Biochemist: The site on this Lactobacillus acylphosphatase includes a tyrosine at the very end of the chain, and a nanobody is modelled against it.

The target is: METWQLTVSGIVQGVGFRWSVLNLAKQMNICGTVCNNSDQTVTITLQTSLDRVNQFCTELPQKISQFARITKIHKEKLTNVAKMSSFHVLY

The starting nanobody, numbered sequentially rather than by an antibody scheme, is: QVQLVESGGGLVQVGGSLRLSCVVSGSDYRIYFMGWYRQAPGKRREMVADIFGTGTKNYAGSVKGRFTISRDNAKKTSYLQMNNVKPEDTGVYYCRLFQGDDYWGQGTQVTVSS

Here is the predicted structure of the unmutated complex.
Amino acid sequence: METWQLTVSGIVQGVGFRWSVLNLAKQMNICGTVCNNSDQTVTITLQTSLDRVNQFCTELPQKISQFARITKIHKEKLTNVAKMSSFHVLY
Amino acid sequence: QVQLVESGGGLVQVGGSLRLSCVVSGSDYRIYFMGWYRQAPGKRREMVADIFGTGTKNYAGSVKGRFTISRDNAKKTSYLQMNNVKPEDTGVYYCRLFQGDDYWGQGTQVTVSS
């Protein structure tokens, strides 16, 4: 089980973006987290394989509202992260 | 068992400084996400600052530029450096760890006096 952290840039706060992330993660049966950052980016963490992370990144723009826009996704693999049992929004 | 112990709270004068510490015990995993939250009497608990294991830091607008969150991975400790404190910073400060599950400390009181 791999853990991947995504940093998402764009118009991604105040537009229902975290809700869309939560719904897609649940649809794909992926555990992890989503959190708004102070710099207007969003941190998404997914505990799954890289192939499924790539699928998530491909599908996410199709699931977000017309008011949201993704301009960049930075991926980073994390090691030694405890297994998560669900998908959480971190406030 | 994972446990979080806050320390460093107390009385501080307006404009002064205080450093809070939160030590995590009972976990062999890397710290994924830690945060500091506060609750004033009669108000909801609010986020103050958080930090990811990767080093990304976030701050509430009301403390940005005055407070600094940091961590020491080897000691499994998070710090909140509070500078130029204001009366509205008074409250109980809670340490939070999210690492598979969500863990909260018991809180430490910070009181800003004039």

Structural biologist: All structures and binding changes here are computed, not measured in the lab.

Biochemist: What does R96I do in the nanobody's CDR3?

Structural biologist: Arg96 hydrogen-bonds to the backbone of that terminal target residue, Tyr91. The mutation is a large predicted loss, with no reliable binding pose. Isoleucine's side chain cannot donate that bond, which may be why.

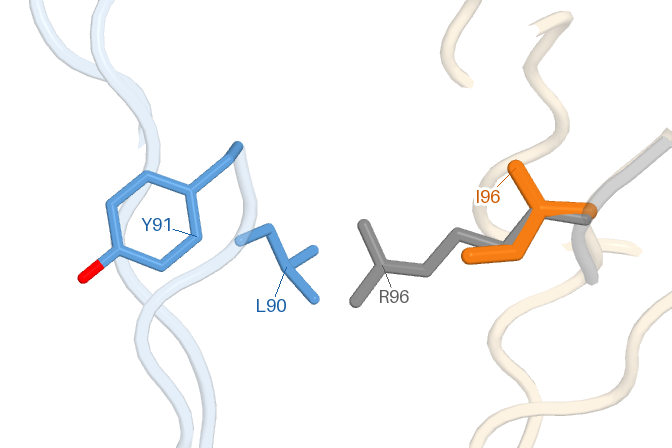
R96I near target Leu90 and Tyr91, with the old side chain gray, the new one orange and target residues blue. The close-ups each come from a single predicted structure, whose polar contacts are dashed; the text goes by what most predictions agree on, which may be fewer bonds.

Biochemist: And G100R, in the same loop?

Structural biologist: Gly100 only grazes the target's Ala82, Lys83, Met84 and His88. Predicted binding is much weaker, and the model cannot place the nanobody with confidence. There may be no room for arginine.

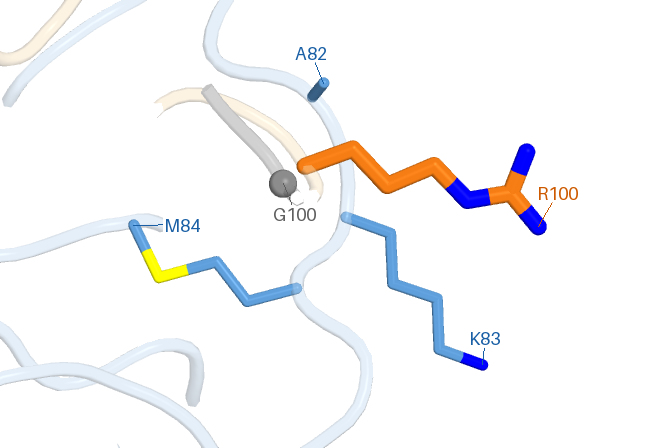
G100R beside target Ala82, Lys83 and Met84.

Biochemist: What about G100I, which is uncharged?

Structural biologist: Replacing the same lightly touching glycine is again strongly disfavored by the calculation, and the pose is uncertain. Charge alone cannot explain both results, so the loop probably needs glycine's small size or backbone freedom.

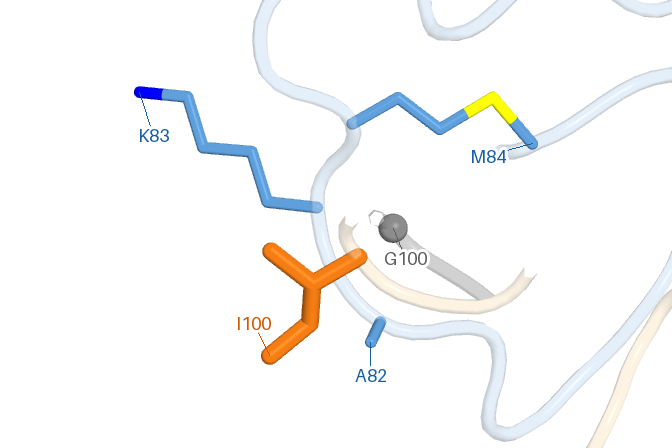
G100I beside target Ala82, Lys83 and Met84.

Biochemist: How does F98I fare?

Structural biologist: Phe98, also in CDR3, rests against the target's Thr33, Met84, His88 and Leu90. The modelled interaction gets far weaker, leaving no trustworthy pose. A shorter, branched side chain presumably cannot cover that patch as a flat ring does.

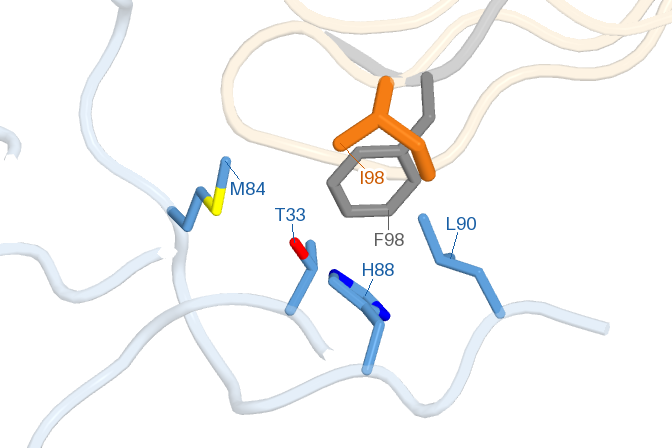
F98I among target Thr33, Met84, His88 and Leu90.

Biochemist: What happens with Y32W in CDR1?

Structural biologist: Tyr32 hydrogen-bonds to the target's Thr33 and Thr45 and packs against Thr45, Leu78, Val81 and Met84. Predicted binding is essentially unchanged, so the starting design remains the running best. Tryptophan lacks those bonds and touches Thr33, Val81, Met84 and Leu90, while the nanobody's Thr56 meets target Asn37. The gains and losses may cancel.

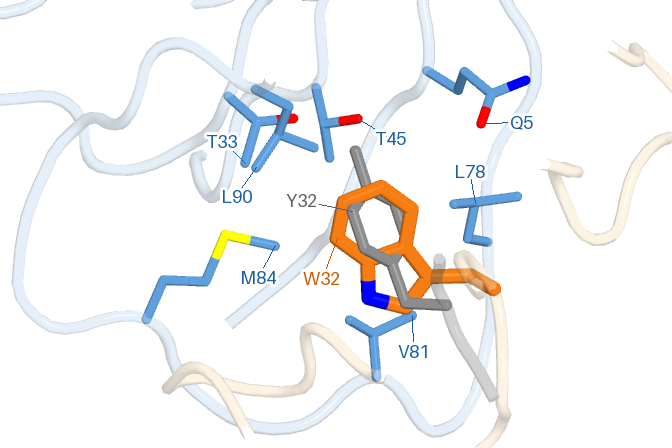
Y32W with target Thr33, Thr45, Leu78, Val81, Met84 and Leu90.

Biochemist: And T54K in CDR2?

Structural biologist: Thr54 hydrogen-bonds to the target's Gln5. Lysine is computed to be very unfavorable and gives no dependable pose. A long, charged side chain may fit badly where a small, neutral one sits.

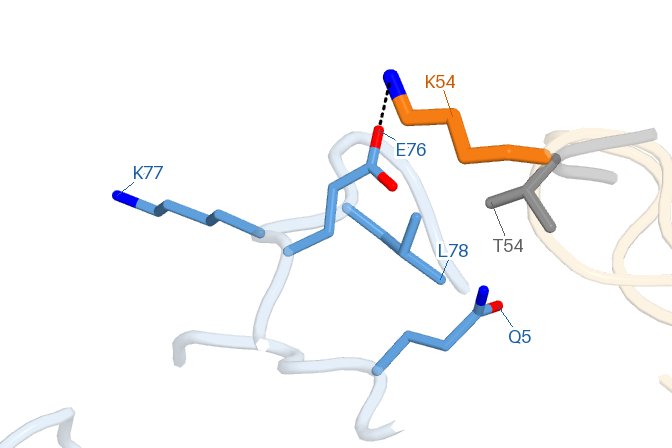
T54K near target Gln5, Glu76, Lys77 and Leu78.

Biochemist: What does Y29L do in CDR1?

Structural biologist: Tyr29 lies against Asn80 and Ala82 in a target loop. This is a large predicted loss, with the nanobody's placement in doubt. The broad ring may support that loop in a way leucine cannot.

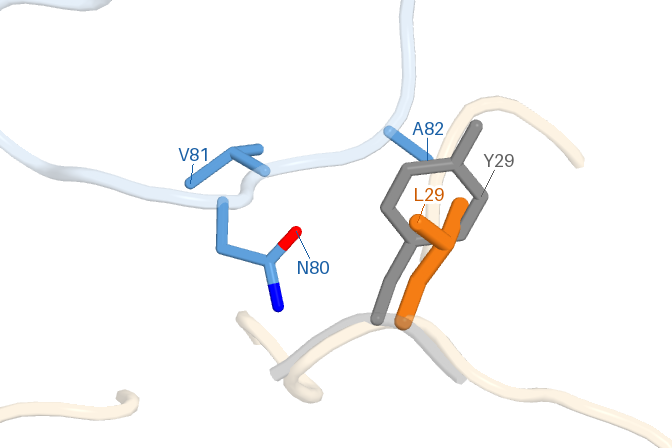
Y29L, laid onto the earlier design's pose, beside target Asn80, Val81 and Ala82.

Biochemist: How about its CDR1 neighbor, with F33H?

Structural biologist: The nanobody's Phe33 contacts target Leu90. The calculation heavily disfavors histidine and settles on no convincing pose. A smaller, more polar ring is probably a poor partner for leucine.

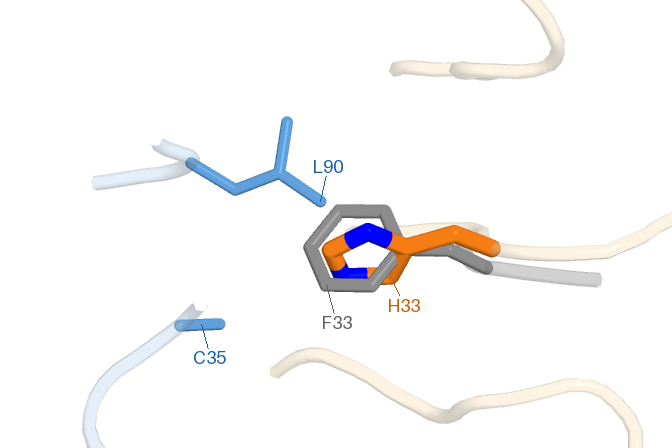
F33H near target Cys35 and Leu90.

Biochemist: What about R96K, which keeps the charge?

Structural biologist: Arg96's bond to the target's Tyr91 backbone is again at stake. Predicted binding is far weaker, without a reliable pose. Since isoleucine also does poorly, arginine's reach and hydrogen-bonding geometry seem to matter, beyond positive charge.

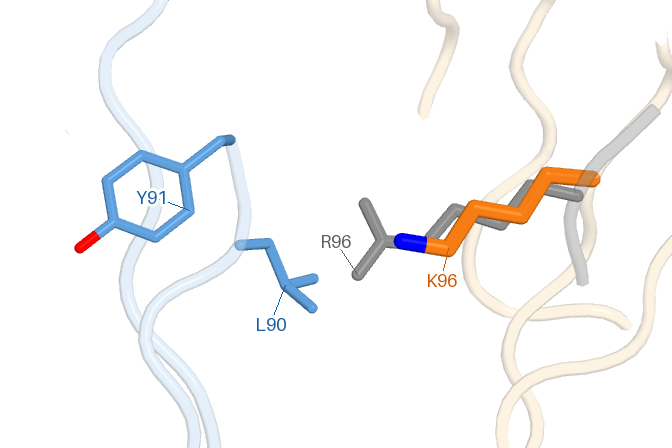
R96K near target Leu90 and Tyr91.

Biochemist: And F98Y?

Structural biologist: This adds a hydroxyl to the ring lying on target Thr33, Met84, His88 and Leu90. The modelled interaction stays about level, and the mutation is not kept. Tyrosine retains those partners, though the nanobody's Tyr32 loses touch with target Val81. Set beside isoleucine, this suggests the ring is what counts.

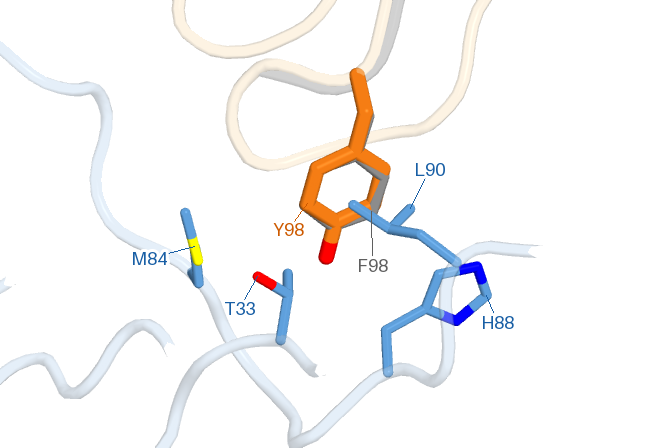
F98Y among target Thr33, Met84, His88 and Leu90.

Biochemist: What does Y32F do?

Structural biologist: It removes the hydroxyl that bonds to target Thr33 and Thr45. That is computed to be favorable, and this design becomes the running best. Phenylalanine packs against both threonines, Leu78, Val81 and Met84. Tryptophan also does without the bonds, so they may not repay the cost of burying a hydroxyl, and the smaller ring may fit more neatly.

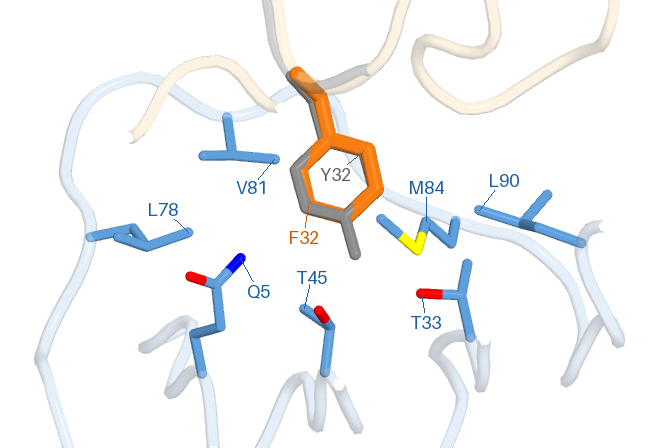
Y32F with target Thr33, Thr45, Leu78, Val81, Met84 and Leu90.

Biochemist: And D28S on top of that?

Structural biologist: Asp28, in CDR1, hydrogen-bonds through its backbone to target Asn80. Serine brings a predicted gain and joins Y32F in the running best. The same bond persists, so the contacts don't explain the improvement.

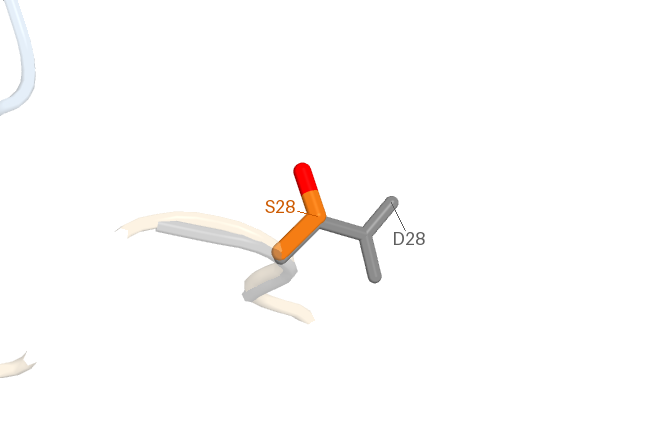
D28S, with no target residue close enough to be drawn.

Biochemist: What about R30N in that loop?

Structural biologist: Arg30 packs against target Asn80, and their backbones hydrogen-bond. Predicted binding is stronger, so the running best takes this mutation too. Asn30 keeps both interactions and adds a hydrogen bond to the backbone of target Thr79, probably because its short amide sits at a suitable distance.

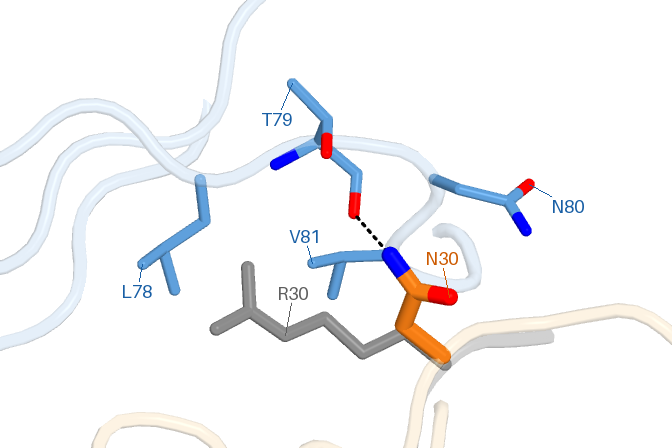
R30N beside target Leu78, Thr79, Asn80 and Val81.

Biochemist: How does N30Y compare?

Structural biologist: It replaces the asparagine that bonds to target Thr79 and Asn80. The modelled interaction gets weaker, so Asn30 stays. Tyrosine keeps the Asn80 backbone bond and touches Leu78, Asn80 and Val81, but the Thr79 bond disappears. The nanobody's Gln99 gains contact with target Ala82, while its Tyr29 loses Val81 and its Phe32 loses Thr33 and Thr45. The bulky ring may be shifting CDR1.

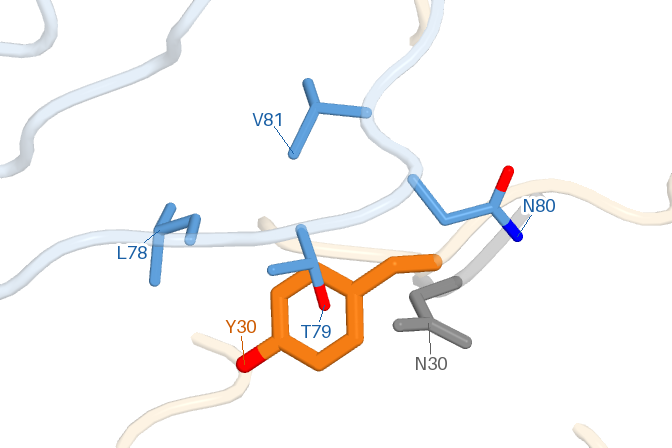
N30Y beside target Leu78, Thr79, Asn80 and Val81.

Biochemist: What happens with T54D?

Structural biologist: Thr54 still bonds to target Gln5 in the running best. Aspartate is a large predicted loss. It preserves the bond but sits close to target Glu76, where like charges probably repel. With lysine also disfavored, a small, neutral side chain seems preferable.

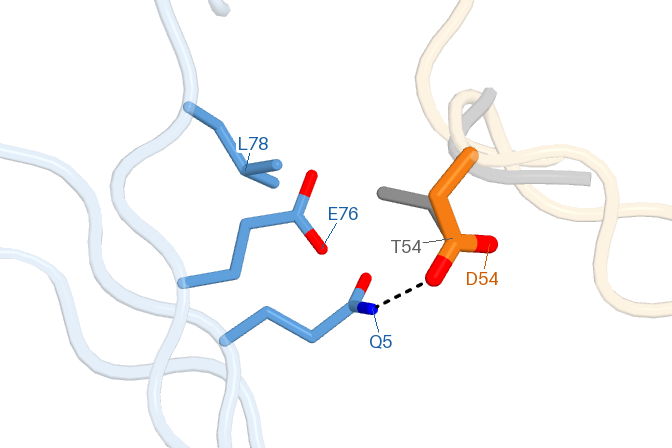
T54D near target Gln5, Glu76 and Leu78.

Biochemist: And F52P in CDR2?

Structural biologist: Phe52 now packs against target Cys35, Thr43 and Leu90. Proline is computed to be highly unfavorable. It keeps Cys35 and Thr43 but loses Leu90, and new hydrogen bonds, from the nanobody's Asn30 to Thr79 and its Thr54 to Gln5 and Glu76, do not compensate. Losing the ring and constraining the backbone could both contribute.

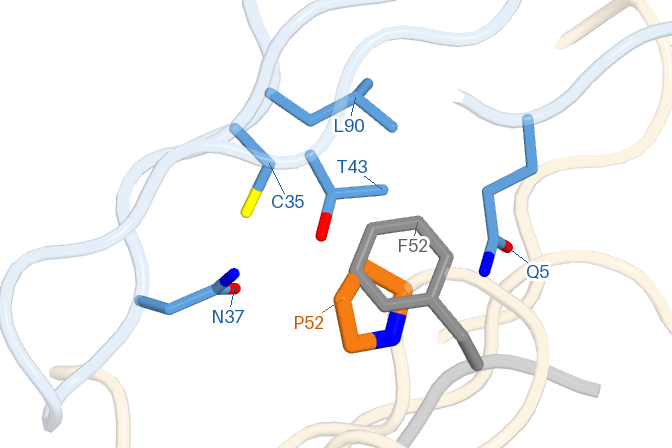
F52P with target Gln5, Cys35, Asn37, Thr43 and Leu90.

Biochemist: Which design is best overall?

Structural biologist: The one carrying D28S/R30N/Y32F, with a confidently modelled interface and predicted binding much stronger than at the start.

Its sequence is: QVQLVESGGGLVQVGGSLRLSCVVSGSSYNIFFMGWYRQAPGKRREMVADIFGTGTKNYAGSVKGRFTISRDNAKKTSYLQMNNVKPEDTGVYYCRLFQGDDYWGQGTQVTVSS

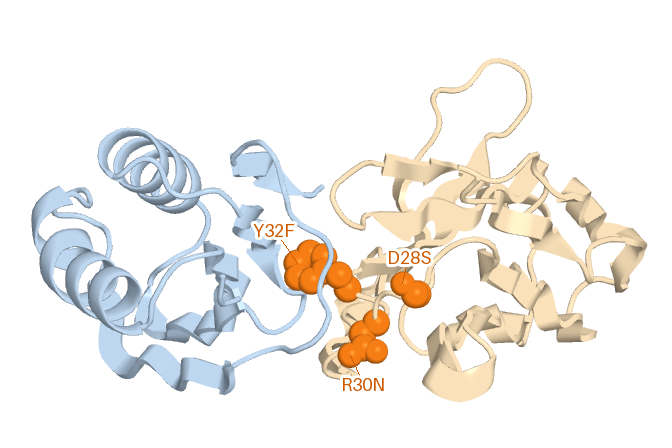
The final complex, with the target pale blue, the nanobody pale orange and the side chains that differ from the start as orange spheres.

Biochemist: So what does this target want from a binder?

Structural biologist: The predictions favor aromatic rings over the target's strands and neighboring loop: phenylalanine at nanobody positions 32, 33 and 52, and phenylalanine or tyrosine at 98. Along the target's Thr79 to Ala82 stretch, they favor Tyr29 flanked by the small polar Ser28 and Asn30.

Around that core, they favor Arg96 reaching target Tyr91, Thr54 meeting target Gln5, and glycine at 100. The nanobody's Tyr37 also bonds to Tyr91, and its Asn58 and Tyr59 engage target Asn37 and Ser38, though no mutation tests these.

They disfavor nonaromatic replacements at 29, 52 and 98, histidine at 33, tyrosine at 30, bulk at 100, either charge at 54, and even the conservative lysine at 96.